User: The target is purine nucleoside phosphorylase from Burkholderiales.

Target sequence: MIVPDWPAPVGACCSTRDGGVSPGPYASLNLGVAVGDDAVAVAENRRRFAATLGGAQPLWLRQVHGVRVVKADAAALAGPTPDADAAWTDQPGVACVVQVADCLPVLLAHPDGRGVAAAHAGWRGLAGGVLDVAVQALCNGTGADPHDLLAWLGPCIGPHTFEVGADVRDAFADDAALLRYTPRADGDPRWHADLAGLARARLQRLGLTRVHGGTWCTVSDPSRFFSYRRDGVTGRLAAAIWRRP

Starting minibinder: EKIKINEEDKKLLKELLKAKDNIEKQKIVTKLLPDEADDGRQEVLTEEVLEKILEAIAEELEDGDFDDAKKVKKAKKKTKKIINDALKEKANR

The two are predicted to dock like this:
Amino acid sequence: MIVPDWPAPVGACCSTRDGGVSPGPYASLNLGVAVGDDAVAVAENRRRFAATLGGAQPLWLRQVHGVRVVKADAAALAGPTPDADAAWTDQPGVACVVQVADCLPVLLAHPDGRGVAAAHAGWRGLAGGVLDVAVQALCNGTGADPHDLLAWLGPCIGPHTFEVGADVRDAFADDAALLRYTPRADGDPRWHADLAGLARARLQRLGLTRVHGGTWCTVSDPSRFFSYRRDGVTGRLAAAIWRRP
Amino acid sequence: EKIKINEEDKKLLKELLKAKDNIEKQKIVTKLLPDEADDGRQEVLTEEVLEKILEAIAEELEDGDFDDAKKVKKAKKKTKKIINDALKEKANR
């Protein structure tokens, strides 16, 4: 369990792969329901994860690598799992939750803890503006100026391991310094992308100056992190944020 | 058409046709197409999609055509197309 080292007056955490009941490539705390793991094991793992959220109930998302943000509240908890890649709330007792295995989880907090958000930033959602809509939803809901928000960047695929092609390079043409040209031996053009750096740059353009975390590589640390790029079949980590009672 | 054979792709395609379960097949697909892997791809590699991939590879590379670089490259492209079609279908829900 990783707890953000930041001054935000909120509850927040990101799971590691330990402390669950799942076997094999999902060992042991897999939180993803759509990755081929046993449903009974995932239900127990989710119960254990939820117990770490200070009494807040998690709103799980069906992430589609898009840019939709939903409000996490009692109505959302009572309804079907939303198709979304971010959530925000101003309500105590509900946690905004995103799941990853290499994509970047971003947690956002109002400086006085009046609202929180979580966003799933794969490169597609990041380029498409999932952080933009998450920041806007939180600011609209709480009255915050983006300059005053705190952000925390969780574990994701690191810049030394995130090899990408021209489609990612083209999507981030304004951030060329964050994509290091690394052609393969046959001359095939490739880049190594700094996903956390790209997200930091995006948040800075939105007006945030208080960005924390972004120091992990999920690929390089198999003892703590599930990684799709490394393993091909794996579980999911979750990052959660909630208002304190 | 002076295409050099990619020996790693040749090896992985052979392994994929011999793979006995879906977990092994998914791991091999990830190695075959590493630079396009993201965590959304795992969710679309169902038994049905993997079966389509194996059928496409077997048709292209029958009876040891693994030494034909053009056919090896085409089998890899077909694999990529099947996966991308599945990703598009999911995104349209």
């Amino acid at each position: 369990m990783i707890v953000p080292d930041w001054p935000a007056p909120v509850g927040a955490c990101c799971s590691t792969r330990d402390g669950g009941v799942s076997p094999g490539p999902y060992a042991s705390l897999n939180l993803g329901v759509a990755v081929g793991d046993d449903a009974v094991a995932v239900a127990e793992n989710r119960r254990r994860f939820a117990a770490t959220l200070g009494g807040a109930q998690p709103l799980w998302l069906r992430q589609v690598h898009g840019v939709r943000v939903v409000k996490a509240d009692a109505a959302a908890l009572a309804g079907p799992t939303p198709d979304a890649d971010a959530a925000w709330t101003d309500q105590p007792g509900v946690a905004c939750v995103v799941q990853v295995a290499d994509c970047l989880p971003v947690l956002l907090a109002h400086p006085d803890g009046r609202g929180v958000a979580a966003a799933h930033a794969g490169w597609r959602g990041l380029a498409g503006g999932v952080l933009d809509v998450a920041v806007q939803a939180l600011c609209n809901g709480t009255g915050a100026d983006p300059h005053d928000l705190l952000a925390w960047l969780g574990p994701c695929i690191g810049p030394h391991t995130f090899e990408v092609g021209a489609d990612v390079r083209d999507a981030f043409a304004d951030d060329a310094a964050l994509l290091r040209y690394t052609p393969r031996a046959d001359g095939d053009p490739r880049w190594h992308a700094d996903l956390a750096g790209l997200a930091r740059a995006r948040l800075q353009r939105l007006g945030l100056t208080r960005v924390h975390g972004g120091t992990w590589c999920t690929v390089s640390d198999p003892s703590r992190f599930f990684s799709y790029r490394r393993d091909g079949v794996t579980g999911r980590l979750a990052a959660a944020i909630w208002r304190r009672p | 058409e002076k295409i050099k054979i990619n020996e790693e792709d040749k090896k992985l395609l052979k392994e994929l046709l011999k793979a006995k379960d879906n977990i092994e097949k998914q791991k091999i697909v990830t190695k075959l197409l590493p630079d396009e892997a993201d965590d959304g791809r795992q969710e679309v590699l169902t038994e049905e999609v993997l079966e389509k991939i194996l059928e496409a590879i077997a048709e292209e590379l029958e009876d040891g055509d693994f030494d034909d670089a053009k056919k090896v490259k085409k089998a890899k492209k077909k694999t990529k197309k099947i996966i991308n079609d599945a990703l598009k279908e999911k995104a349209n829900r």

Advisor: No binding has been measured; every structure and outcome here is a computational prediction.

User: Binder D39 hydrogen-bonds to target H65, A101 and R236, and binder Q42 to target V35, T234 and R236. D39->Y with Q42->E: keep or toss?

Advisor: Toss; predicted binding worsens greatly, and the mutant cannot be placed reliably. Tyrosine may be too bulky for the aspartate's site, while glutamate cannot donate the amide's hydrogen bonds to target backbone. Either could be responsible.

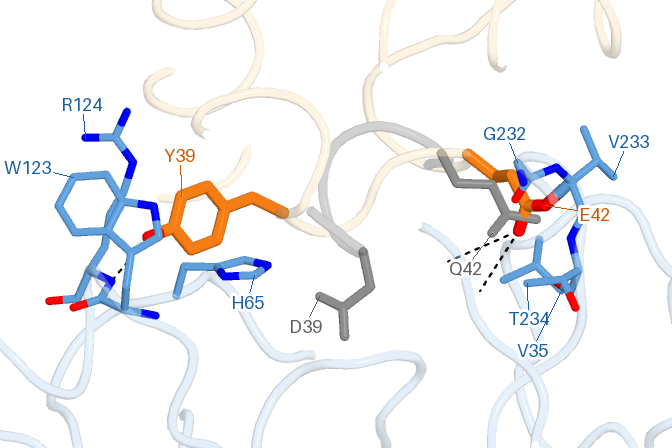
D39->Y and Q42->E near target V35, H65 and T234, with old side chains gray, new ones orange and target residues blue. Here and below, any dashes link polar atoms that lie close in one sampled model; some don't hold up in repeat predictions, and the text doesn't count them.

User: Binder R41 hydrogen-bonds to target Y228, and binder K90 grazes target Q63. Is binding lost with R41->K and K90->I?

Advisor: No, it is predicted to be preserved, and the parent stays. K41 rests on Y228 without the hydrogen bond, I90 meets target V64, and binder N84 bonds to target R124. The lost bond may be dispensable, or offset by these gains.

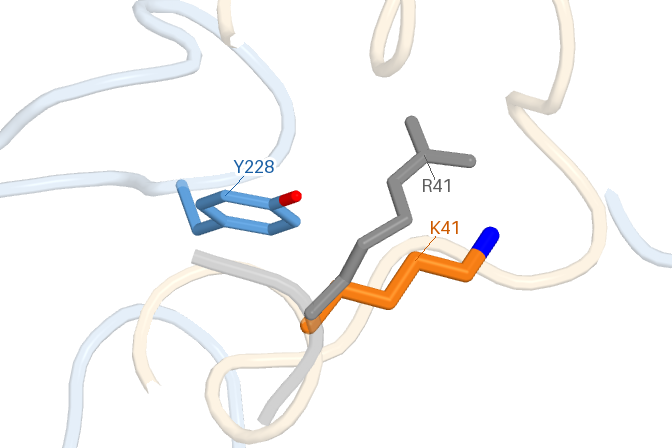
R41->K beside target Y228.

User: Binder L45 brushes target Y228, and binder R93 lies near the like-charged target R62. How does L45->Y with R93->E compare with the parent?

Advisor: It probably underperforms, and no dependable complex emerges. Removing a repulsion looks helpful, so the contacts don't explain this.

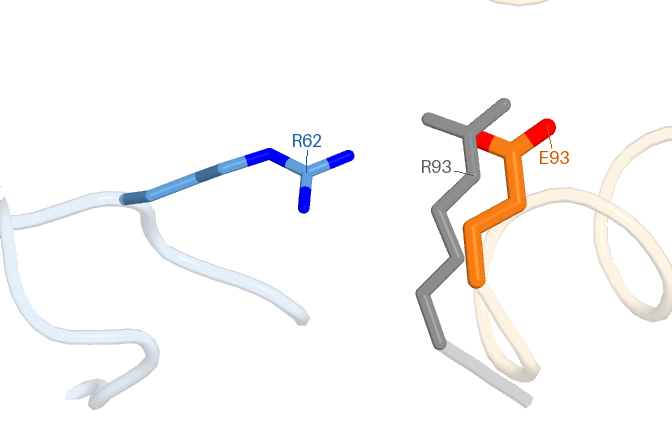
R93->E beside target R62.

User: Binder P34 bonds through its backbone to target R229, and binder D35 forms a salt bridge with target R190. Would P34->W with D35->Y bind more strongly or more weakly?

Advisor: More weakly, by prediction, with its position on the target uncertain. Two large aromatics replace a rigid proline and a charge partner, which may distort this binder loop.

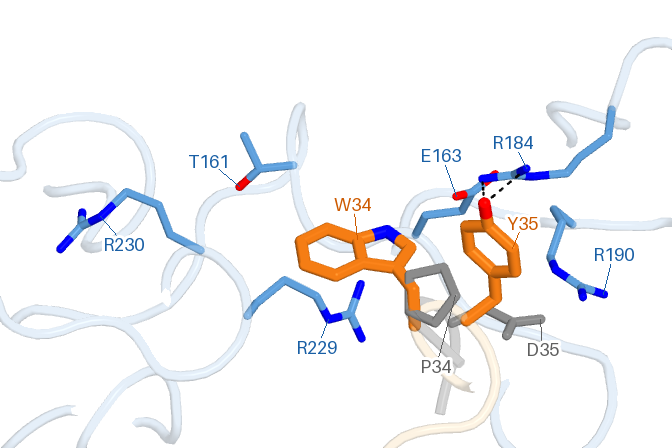
P34->W and D35->Y near target R184, R190 and R229.

User: Binder E43 touches target A34 and pairs with target R236, while binder K90 skims target Q63. Would E43->Q with K90->L compromise the hold?

Advisor: Unlikely; the predicted hold stays about the same, so neither is carried forward. Q43 bonds to the Q63 backbone, and L90 and binder A91 engage target V64. These may compensate for losing the salt bridge and binder R41's bond to target Y228.

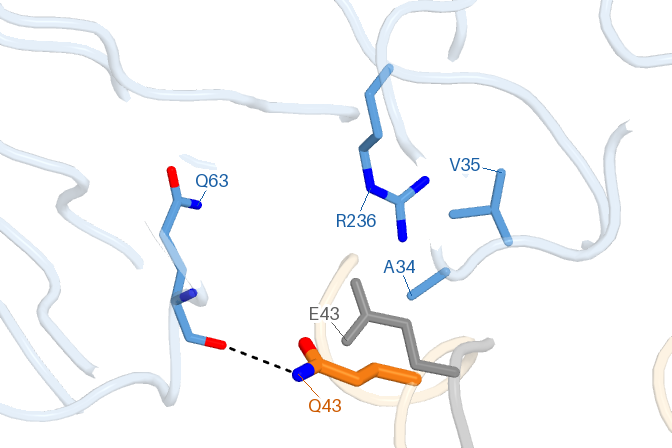
E43->Q among target A34, Q63 and R236.

User: Binder E36 has only a glancing contact with target R229, as binder K90 has with target Q63. What happens to binding with E36->D and K90->Y?

Advisor: It is predicted to rise sharply, and this mutant becomes the parent. D36 forms a salt bridge with target R124. Y90 lies against target R62 and V64, its backbone bonding to R62. Binder K80 also pairs with target D167, although the D35 bridge and R41 hydrogen bond go. The shorter acid may position its charge better, and the ring offers a broad packing surface, but their shares can't be separated.

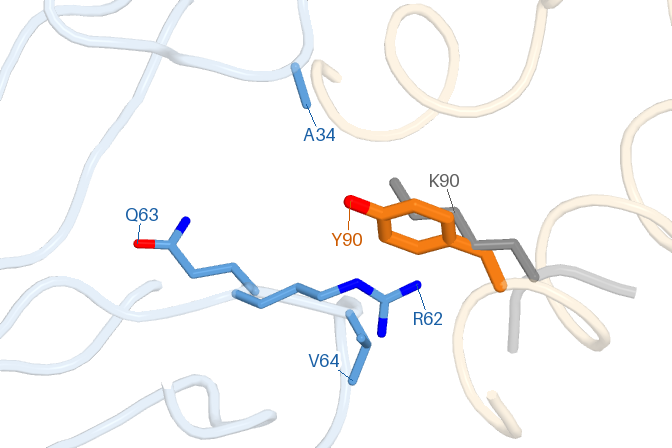
K90->Y among target R62, Q63 and V64.

User: Binder D39 now bonds to target H120 as well as H65, A101 and R236, and binder Q42 still bonds to target V35, T234 and R236. D39->E with Q42->Y: keep or toss?

Advisor: Toss; binding is expected to worsen greatly, with no trustworthy placement. Glutamate keeps the charge but reaches farther, and tyrosine lacks the amide, so either could disrupt a closely fitted network.

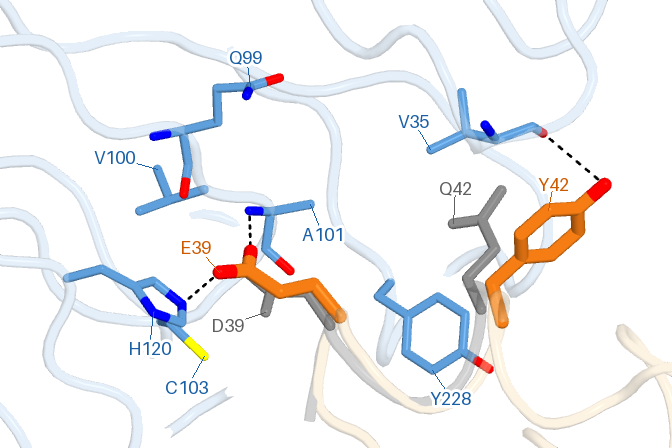
D39->E and Q42->Y near target V35, A101, H120 and Y228.

User: Binder A37 sits against target R229, bonding through its backbone, and binder Q42 bridges target V35, T234 and R236. Is binding lost with A37->L and Q42->N?

Advisor: Yes, predicted binding declines steeply. L37 only grazes target Y228, N42 touches it without glutamine's hydrogen bonds, and the bridge from binder D36 to target R124 breaks. Asparagine may be too short, or leucine may displace the loop.

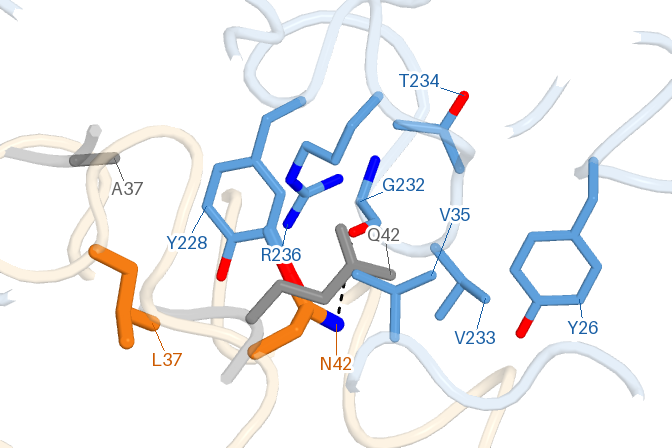
A37->L and Q42->N near target V35, Y228, T234 and R236.

User: Binder D36 pairs with target R124, and binder A91 rests on target V64. How does D36->E with A91->V compare with the parent?

Advisor: It probably underperforms by a wide margin. E36 trades the salt bridge for a backbone bond to target R229, V91 makes only faint contacts, and binder Y90 loses its bond to target R62. Acid length seems to matter at 36, though branched valine may also unseat the last helix.

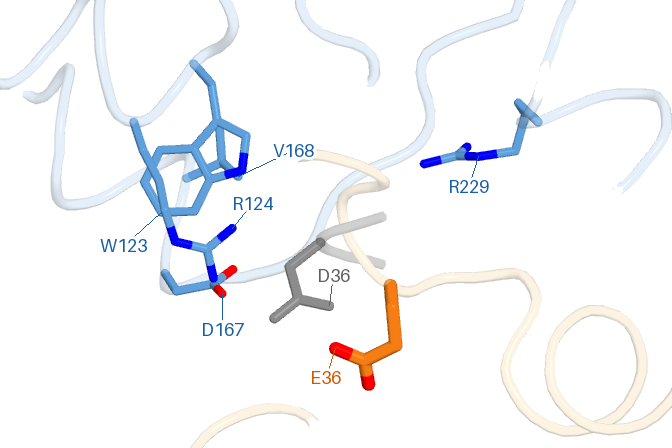
D36->E near target R124 and R229.

User: Binder R41 leans on target Y228, and binder E43 touches target A34 and pairs with target R236. Stronger or weaker with R41->G and E43->Q?

Advisor: Much weaker, as modelled. Both new residues hardly reach the target, and binder D38 loses its bond to target H65. E43->Q was tolerated in an earlier pairing, so flexible glycine may be loosening this helix, though the parent has changed since.

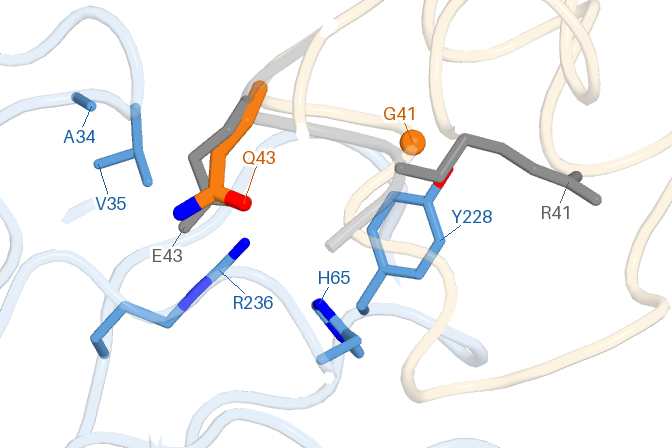
R41->G and E43->Q near target A34, Y228 and R236.

User: Binder D36 holds target R124, which binder L87 just brushes. Would D36->Y with L87->W compromise the hold?

Advisor: Yes, the prediction is that it suffers badly. Y36 bonds to target D167 instead, W87 lies against target V64 and H65, and binder D38 loses its H65 bond. The added aromatic surface apparently cannot replace those polar links.

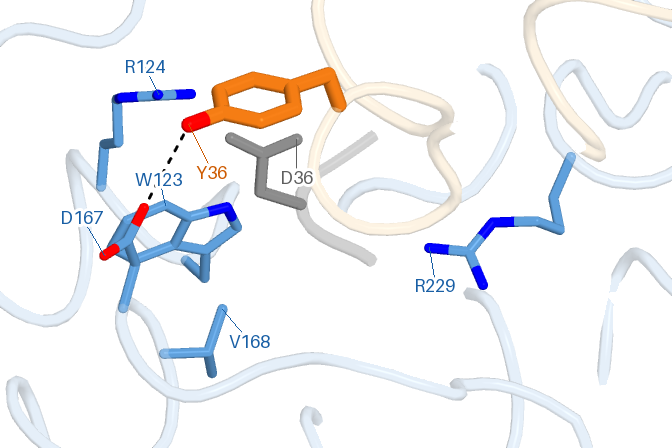
D36->Y near target R124 and D167.

User: Binder D39 bonds to target H65 and H120, among others, and binder Y90 covers target R62 and V64. What happens with D39->W and Y90->E?

Advisor: Predicted binding drops sharply, and no credible arrangement emerges. Tryptophan probably cannot fit the histidine-lined site, and glutamate gives up the ring's packing.

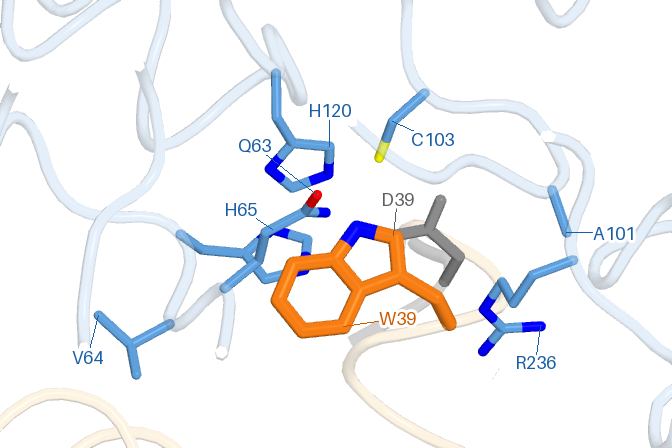
D39->W overlaid on the parent's pose, near target H65, C103 and H120.

User: Binder L12 has no lasting target contact, and binder R41 leans on target Y228. L12->A with R41->S: keep or toss?

Advisor: Keep; predicted binding improves, making this the parent. A12 stays out of contact, and S41 still touches Y228. Binder T30 joins it there, and binder D35 bonds to the backbone of target V168, while binder A37 stops packing against target R229. Smaller side chains may let the binder settle differently, but neither substitution is tested alone.

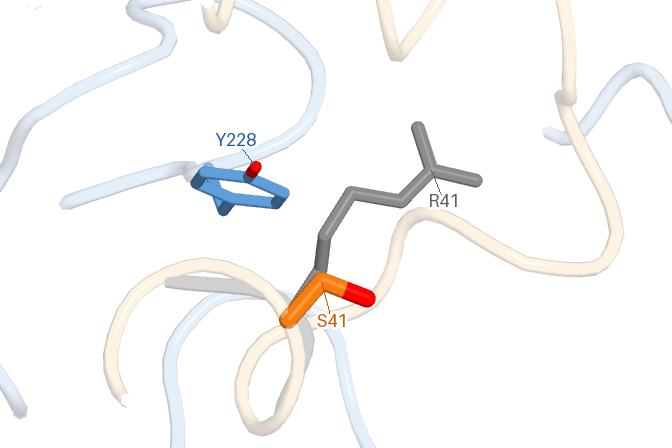
R41->S beside target Y228.

User: Binder K80 pairs with target D167, and binder Y90 engages target R62 and V64. Is binding lost with K80->N and Y90->L?

Advisor: Yes, a large decline is predicted. N80 loses contact, L90 keeps only V64, and binder Q26 loses its bond to target Y228. The last helix gives up two attachments at once, and either may matter.

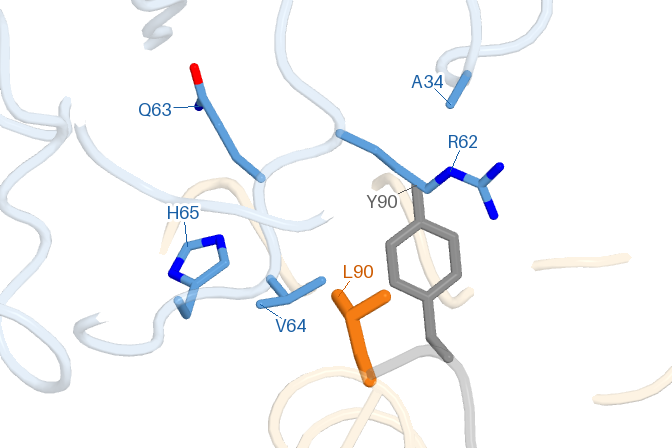
Y90->L near target R62 and V64.

User: Binder E43 touches target A34, and binder A91 touches target V64. How does E43->K with A91->E compare with the parent?

Advisor: It probably falls far short, and its placement is unresolved. Lysine may be repelled by nearby target R236, while glutamate puts bulk and charge against a hydrophobic valine.

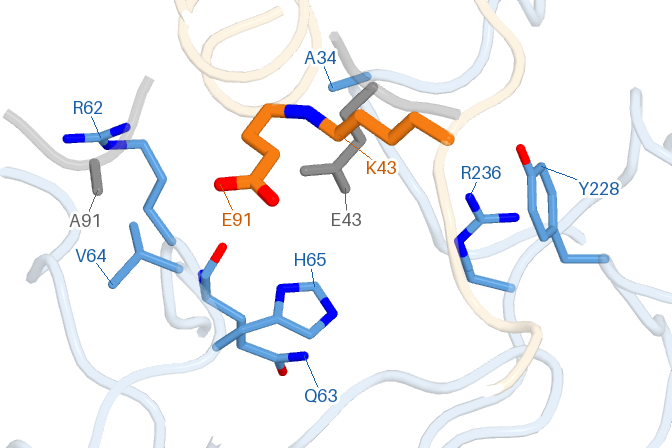
E43->K and A91->E near target A34, V64 and R236.

User: Binder E8 lies against target R184, and binder Y90 against target R62 and V64. Stronger or weaker with E8->D and Y90->F?

Advisor: Much weaker in the prediction, with no well-defined complex. The contacts don't readily explain it, since Y90 bonds through its backbone and phenylalanine keeps the ring. The hydroxyl or the reach of E8 may matter.

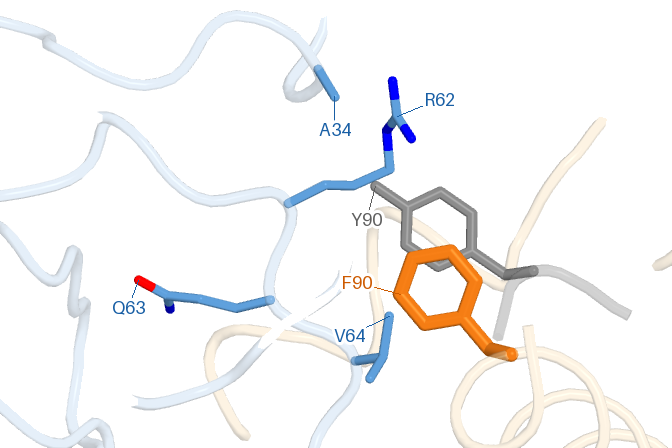
Y90->F near target R62 and V64.

User: Binder E8 touches target R184, and binder A91 touches target V64. Would E8->A with A91->D compromise the hold?

Advisor: Yes, probably severely; the mutant finds no convincing position. Alanine likely cannot reach R184, and aspartate is a poor neighbor for valine.

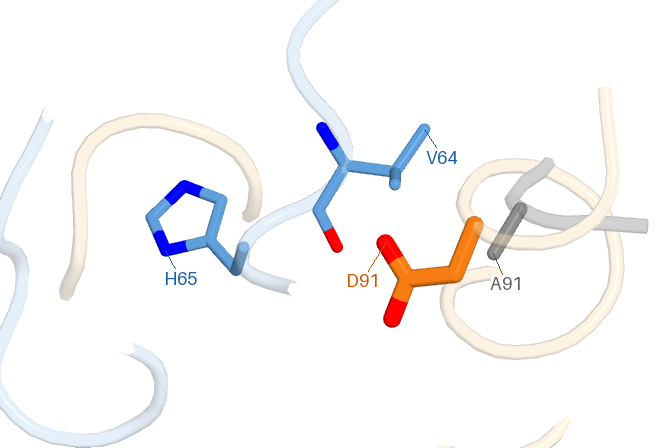
A91->D overlaid on the parent's pose, near target V64 and H65.

User: Which design comes out best, and what does this target want?

Advisor: The best carries L12->A, E36->D, R41->S and K90->Y. It is predicted to bind far better than the start, with a confidently modelled interface.

Final sequence: EKIKINEEDKKALKELLKAKDNIEKQKIVTKLLPDDADDGSQEVLTEEVLEKILEAIAEELEDGDFDDAKKVKKAKKKTKKIINDALKEYANR

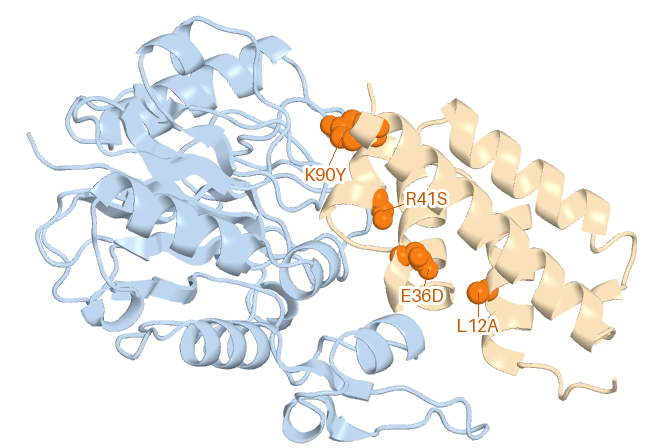
The final complex, target pale blue and binder pale orange, with side chains that differ from the start as orange spheres.

The predictions favor a polar core with side chains of the appropriate length. Binder D39 fits among target H65, H120 and A101, binder Q42 reaches target T234 and R236, and binder D36 pairs with target R124. Beside them, binder D35 bonds to the target backbone around G165 and V168, and serine suffices at binder position 41 against target Y228.

On the binder's last helix, they favor tyrosine at 90 over target R62 and V64, a small alanine at 91 against V64, and lysine at 80 opposite target D167. Binder E8 is best left against target R184.

They disfavor aromatics at binder positions 34 to 36, 39 and 42, longer acids at 36 and 39, a shorter amide at 42, glycine at 41, lysine at 43, and bulk or charge at 91. Because every substitution comes paired with another, each preference remains an inference.